Interviewer: The target is a DUF86 domain-containing protein from Oligoflexus.

Target sequence: MLKAKSSHPHLVKMVQHMVRISHYLSETSQKEFFEKRLNYDAIMKQIDLLGETVSQLVNDDQDNITKKFIDIPWAEVRAIRNRSSHNYFSIDPNIIWKYINDELPDIEAGIRNILAKRYRTTEIKDYG

Starting minibinder: MSERFSFLTLLIIFYNQVAQSPSLSDEKKAELKKKGDELFKKMDSKSREELVKEVEKLKKEVQ

Co-folded model of the target and the binder:
Amino acid sequence: MLKAKSSHPHLVKMVQHMVRISHYLSETSQKEFFEKRLNYDAIMKQIDLLGETVSQLVNDDQDNITKKFIDIPWAEVRAIRNRSSHNYFSIDPNIIWKYINDELPDIEAGIRNILAKRYRTTEIKDYG
Amino acid sequence: MSERFSFLTLLIIFYNQVAQSPSLSDEKKAELKKKGDELFKKMDSKSREELVKEVEKLKKEVQ
Repeated sequence: MLKAKSSHPHLVKMVQHMVRISHYLSETSQKEFFEKRLNYDAIMKQIDLLGETVSQLVNDDQDNITKKFIDIPWAEVRAIRNRSSHNYFSIDPNIIWKYINDELPDIEAGIRNILAKRYRTTEIKDYG
Repeated sequence: MSERFSFLTLLIIFYNQVAQSPSLSDEKKAELKKKGDELFKKMDSKSREELVKEVEKLKKEVQ
């Protein structure tokens, strides 16, 4: 039985990645992000880790979270990874900027709701 | 896929499909990237439904 592989750690990691993105954004202007300065690389790394964490959740979904909480766009979050960040073919940073400002906060709120309701987890520390 | 995606997510998926395509030349990849960039610039001047339809049309060019 895979009891030790509950879905809870994946959900915690998802929130941690999104909180780190929000923190880096608070220190980064849109212009600085477009120019790929300051926290651009840190934000892009967290987006990749977020997508990978969703993949791990789906592959190891012991608590059937993705089937029970269908309001979360699991496939969309998994798909957002910037897999085309090679120098000759990078996505316009303004597209990424708009996504993380317009869409990601609602996803974080949804995951936090799952953590509170299903696991009674209301506090998540992302750095110390 | 039966799941609904936002325009921005569909656009990002399109870019990834172009970048990962084994059959597209570098010239065609650059052309398609430019079309995606132009569509993003129209984001404020078109409805969400129109934008989704246009990105789905672009995705067919990758295939």

Designer: All structures and binding changes here are computed predictions, with no measurement to confirm them.

Interviewer: Phe40, in the binder's second helix, rests against the target's Asn94 and Ile95. Does F40H help or hurt?

Designer: It hurts badly in the prediction, and the binder has no reliable placement on the target. Histidine is smaller and more polar than phenylalanine, so it probably makes a poor cover for the greasy Ile95 side chain.

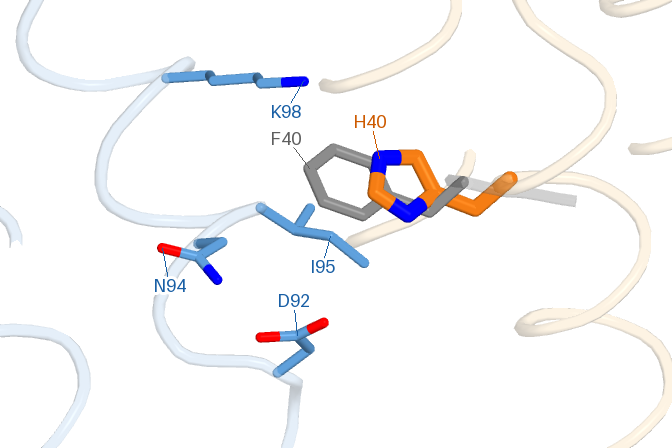
F40H near the target's Asn94, Ile95 and Lys98, with the old side chain gray, the new one orange and target residues blue. Dashes in these pictures mark polar contacts in a single prediction; some don't hold up in repeat predictions, and the text doesn't count them.

Interviewer: Tyr15, in the binder's first helix, lies against the target's Phe89, Ile91 and Ile95. What would you anticipate from Y15K?

Designer: A decline in predicted binding. Lysine still reaches Ile95 and forms a salt bridge with the target's Asp92, but no longer meets Phe89 or Ile91. The binder's Asp37 also ends up near Asp92, like charge beside like. The salt bridge apparently cannot pay for bringing a charge to this nonpolar patch.

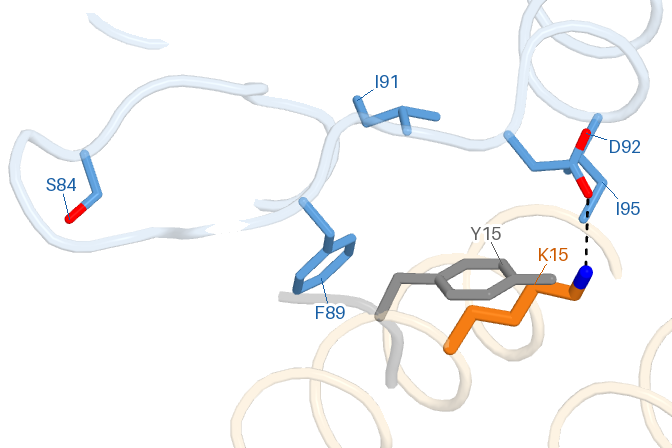
Y15K with the target's Phe89, Ile91, Asp92 and Ile95.

Interviewer: Leu8, also in the first helix, packs against the target's Lys98 and Tyr99. Does binding get worse or better with L8A?

Designer: Much worse, by the prediction. Alanine touches the same two residues, but the binder's Phe5 loses the target's Ala75 and its Thr9 loses a hydrogen bond to Glu76, despite new contacts elsewhere. A methyl group likely fills too little of the space leucine occupied.

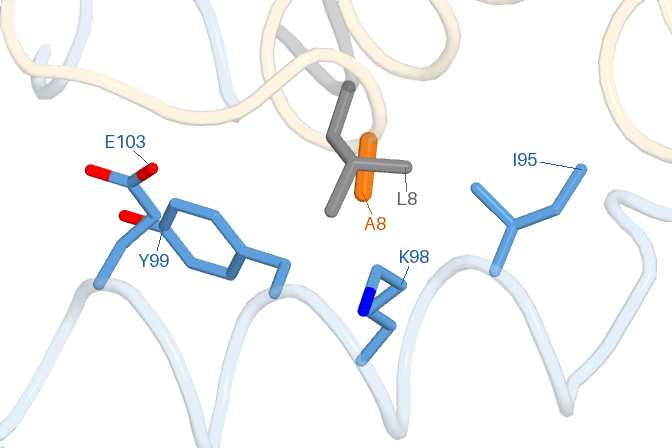
L8A with the target's Lys98 and Tyr99.

Interviewer: The binder's Asn16 hydrogen-bonds to the target's Ser84 and the backbone of Arg81. Does N16A help or hurt?

Designer: It is predicted to hurt. Alanine only grazes the target's Ala79, the binder shifts, and its Phe5 comes away from Ala75 and Glu76. The asparagine amide probably holds the helix in register through bonds that alanine cannot make.

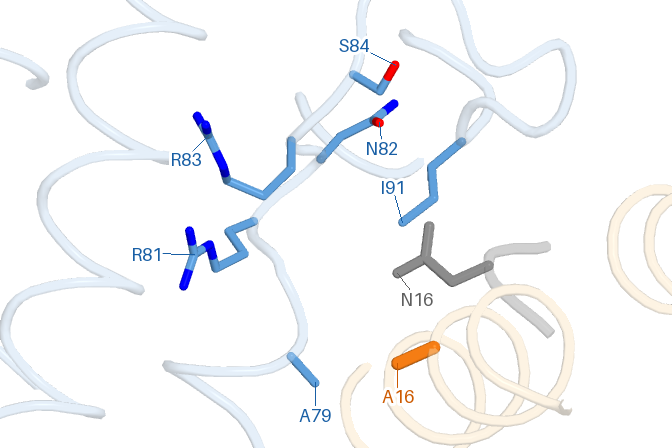
N16A with the target's Ala79, Arg81 and Ser84.

Interviewer: Lys33, in the binder's second helix, lies on the target's Phe89 and hydrogen-bonds to the Ser90 backbone. What do you expect from K33Y?

Designer: Weaker modelled binding. Tyrosine rests on Ser90, giving up both the hydrogen bond and Phe89. Lysine may suit this spot because its flexible stem can follow the ring while its tip reaches the backbone.

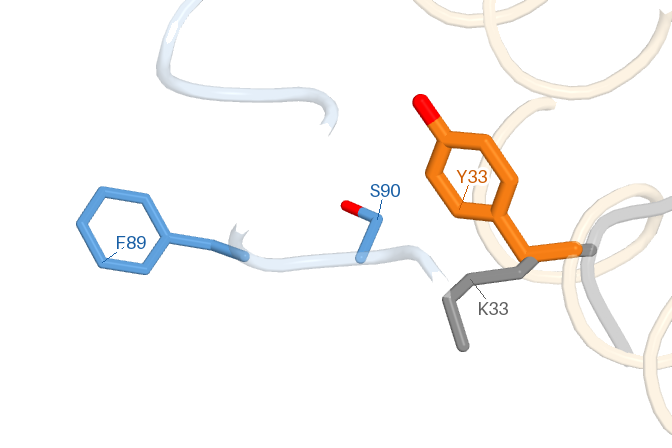
K33Y with the target's Phe89 and Ser90.

Interviewer: Back to the binder's Leu8, against the target's Lys98 and Tyr99. Is binding worse or better with L8D?

Designer: Far worse, as computed, with no dependable bound arrangement. Aspartate might seem a partner for Lys98, but it is short and costly to take out of water. Together with the alanine result, this suggests the position needs nonpolar bulk.

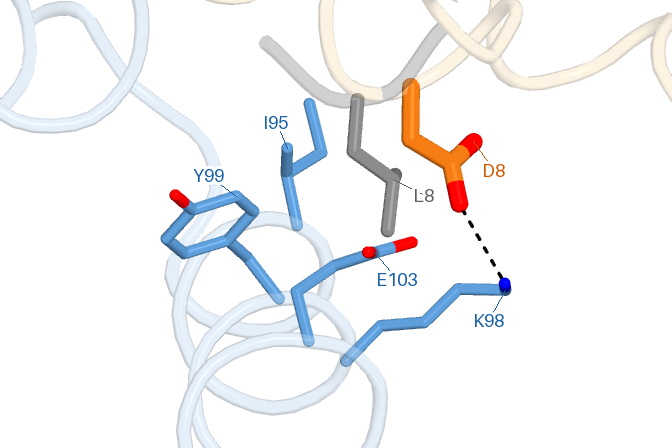
L8D with the target's Lys98 and Tyr99.

Interviewer: Ser6, in the loop before the binder's first helix, hydrogen-bonds to the target's Glu76 and Glu103. Does S6Y help or hurt?

Designer: It hurts predicted binding severely. Tyrosine just brushes Glu76, and the binder's opening residues rearrange, bringing its Arg4 near the target's similarly charged Lys98. A small hydroxyl side chain probably fits between the two glutamates where a large ring cannot.

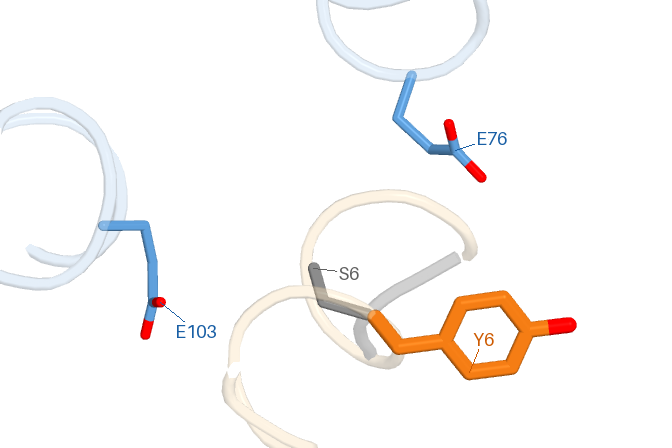
S6Y with the target's Glu76 and Glu103.

Interviewer: Asp37, in the binder's second helix, has no lasting contact with the target. What would you anticipate from D37G?

Designer: Essentially no predicted change. Glycine makes no lasting contact either, so this side chain seems to contribute little. The starting sequence is still the best design so far.

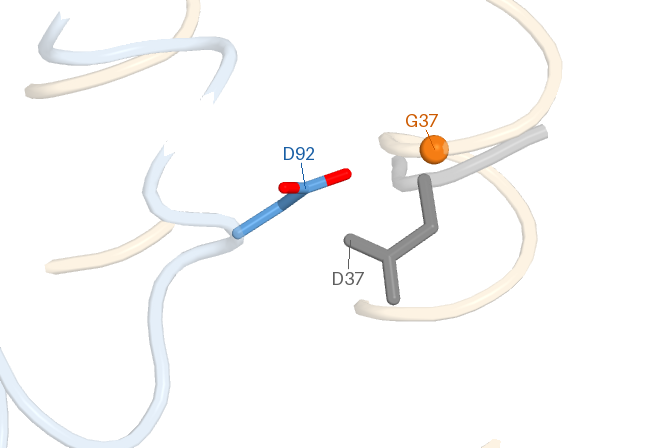
D37G with the target's Asp92.

Interviewer: Thr9, in the binder's first helix, packs against the target's Glu76 and hydrogen-bonds to it. Does binding get worse or better with T9G?

Designer: Better, the prediction says, so this becomes the best design so far. Glycine hardly touches Glu76 and Tyr99, but the binder's Ile12 gains the target's Ala79 and Tyr99, and its Ile13 gains Ala75. Some contacts go, including Ser6's hydrogen bond to Glu103 and Ile12's packing on Ile96. Removing the side chain may let the helix settle more comfortably, outweighing the lost bonds.

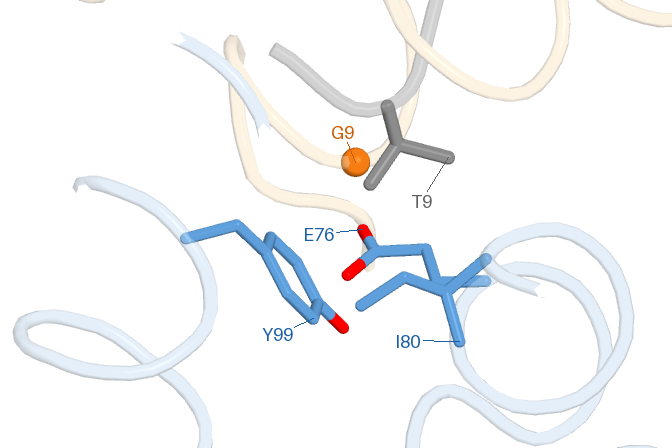
T9G with the target's Glu76, Ile80 and Tyr99.

Interviewer: With T9G carried forward, the binder's loop residue Phe5 sits on the target's Ala75 and Glu76. Does F5R help or hurt?

Designer: Neither, in the model. Arginine finds no stable contact, even with Glu76 nearby. Since losing the ring costs so little, its packing is probably peripheral.

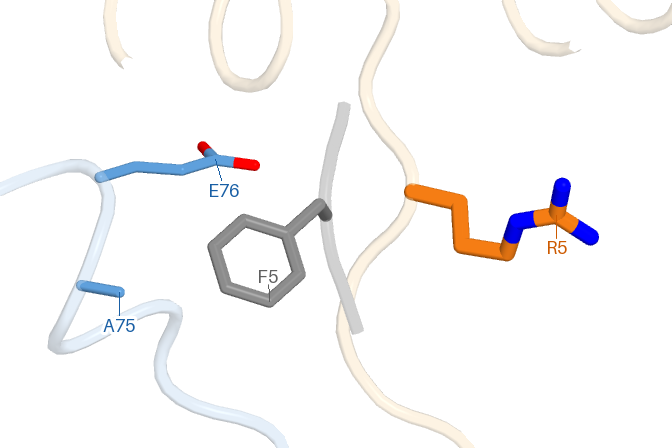
F5R with the target's Ala75 and Glu76.

Interviewer: Ser23, in the loop after the binder's first helix, has no regular partner on the target. What do you expect from S23K?

Designer: About the same predicted binding. Lysine has no partner either, and presumably stays in water, where either polar residue is comfortable.

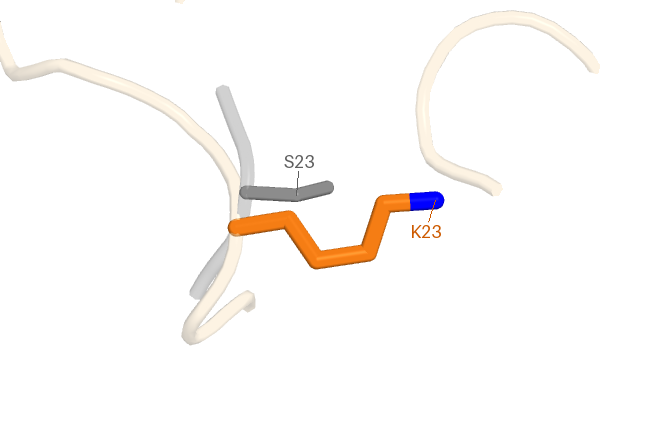
S23K, with no target residue close enough to draw.

Interviewer: Glu3, near the start of the binder, touches the target's Trp74 and hydrogen-bonds to the Ala75 backbone. Is binding worse or better with E3A?

Designer: Most likely neither, going by the prediction. Alanine loses both contacts and only skims the target's Ile70. This end of the chain may be too mobile for those contacts to be worth much.

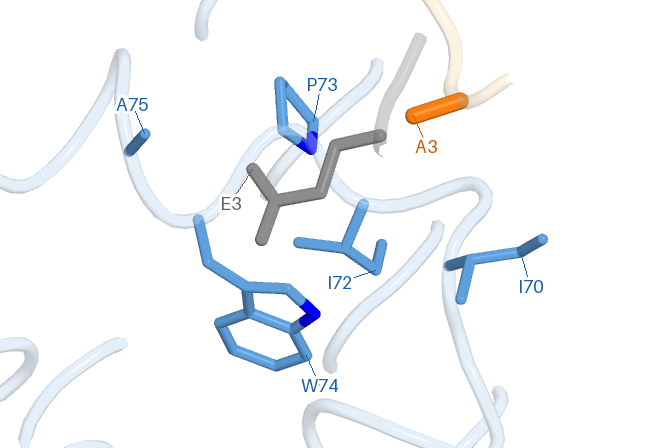
E3A with the target's Ile70, Trp74 and Ala75.

Interviewer: Return to the binder's Phe5, on the target's Ala75 and Glu76. Does F5Y help or hurt?

Designer: Neither, as computed. Tyrosine keeps both contacts, and its hydroxyl adds no hydrogen bond to the target. As with arginine, the position appears tolerant.

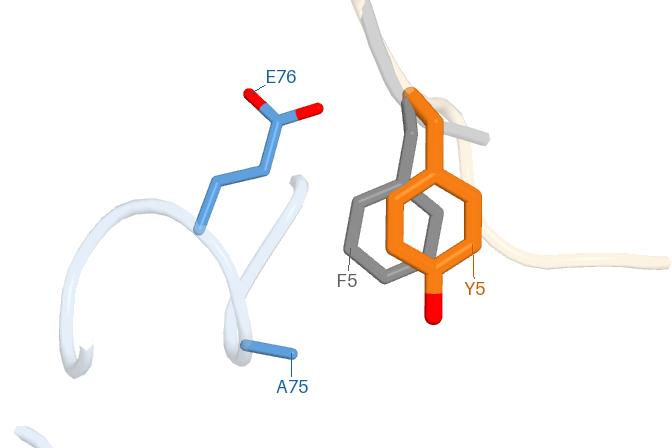
F5Y with the target's Ala75 and Glu76.

Interviewer: Ile12, in the binder's first helix, nestles among the target's Ala79, Ile80, Ile95 and Tyr99. What would you anticipate from I12K?

Designer: A steep predicted decline, and no trustworthy position for the binder. This looks like the hydrophobic center of the interface, where lysine would have to bury its charge with no acidic partner.

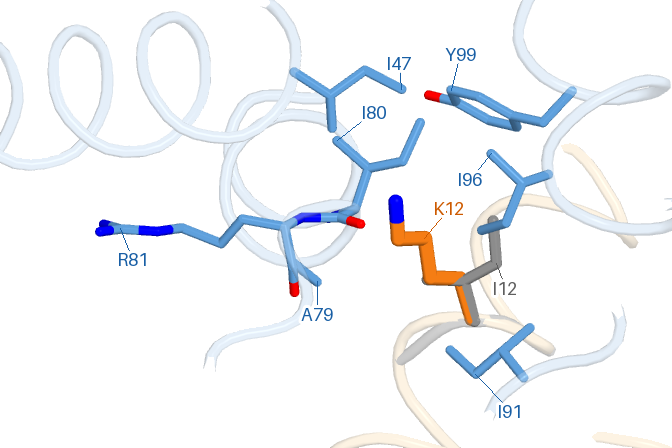
I12K laid onto the earlier design's pose, with the target's Ala79, Ile80, Ile91, Ile96 and Tyr99.

Interviewer: Leu10, in the same binder helix, makes only glancing contact with the target's Glu76. Does binding get worse or better with L10A?

Designer: Neither is predicted. Alanine makes the same faint contact. Unlike Leu8, this leucine seems to point mostly away from the target, so its bulk matters little.

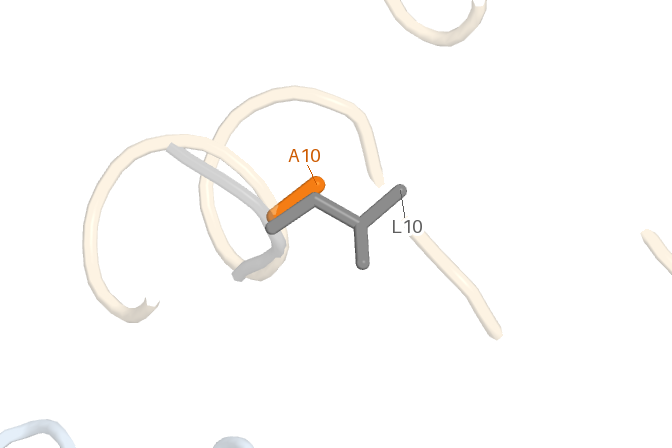
L10A, with no target residue close enough to draw.

Interviewer: Ala19, late in the binder's first helix, packs against the target's Phe89. Does A19R help or hurt?

Designer: Neither, in the prediction. Arginine keeps Phe89, hydrogen-bonds to the target's Arg81 backbone, and bonds to Asn87 through its own backbone. However, the binder's Ser6 loses its hydrogen bond to Glu76, and Asn16 loses one to the Ala79 backbone. The gains and losses may cancel. The best design so far still carries only T9G.

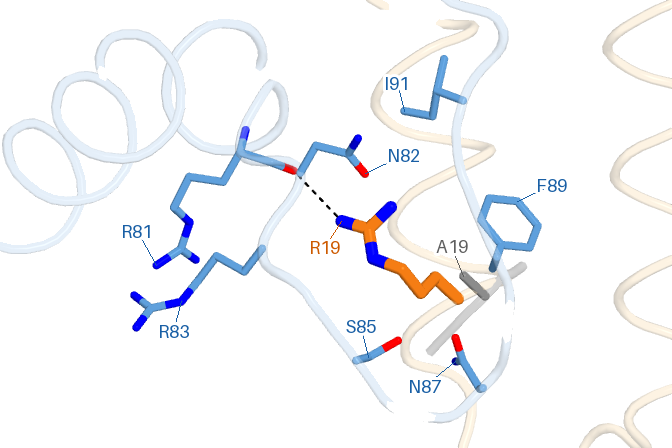
A19R with the target's Arg81, Asn87 and Phe89.

Interviewer: The binder's Tyr15 still lies against the target's Phe89, Ile91 and Ile95. What do you expect from Y15Q?

Designer: An improvement in predicted binding, so the substitution stays. Glutamine packs only on Ile91. Elsewhere, the binder's Leu11 regains the target's Ile95, Ile12 regains Ile96, and Gln20 reaches Arg83, while Ile12 leaves Ala79 and Ile13 leaves Ala75 and Glu76. A slimmer, neutral side chain may let its neighbors seat better without the charge that lysine brought. The comparison is imperfect, because Y15K was made with Thr9 still present.

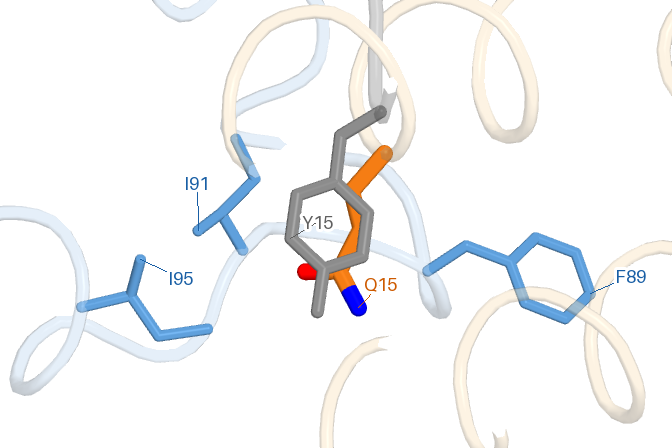
Y15Q with the target's Phe89, Ile91 and Ile95.

Interviewer: Which design is best overall?

Designer: The one with T9G/Y15Q. It is predicted to bind far better than the starting design, and its interface is modelled with confidence.

Final sequence: MSERFSFLGLLIIFQNQVAQSPSLSDEKKAELKKKGDELFKKMDSKSREELVKEVEKLKKEVQ

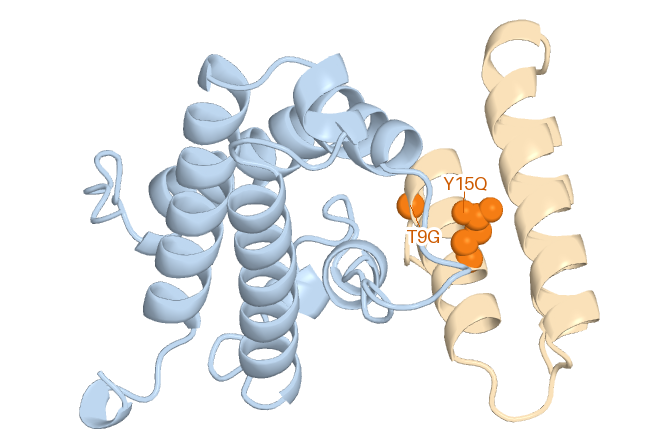
The final complex, with the target pale blue, the binder pale orange and the T9G/Y15Q substitutions as orange spheres.

Interviewer: What does this target want from a binder?

Designer: The predictions favor a substantial nonpolar core. The binder's Ile12 sits among the target's Ile80, Ile91, Ile95, Ile96 and Tyr99, Leu8 lies against Lys98 and Tyr99, and Phe40 covers Asn94, Ile95 and Lys98.

Around that core, they favor keeping the binder's small Ser6 by the target's Glu76 and Glu103, the Asn16 amide bonded to the Arg81 backbone, and the flexible Lys33 along Phe89. They also favor less bulk in two places: glycine at binder position 9 and neutral glutamine at 15, both preferred over residues that made more direct contacts. Binder positions 3, 5, 10, 19, 23 and 37 tolerate the substitutions tried, with no clear gain.

The things to avoid, on these predictions, are charge at binder positions 8, 12 and 15, histidine at 40, trimming 8 or 16 to alanine, and a bulky tyrosine at 6 or 33.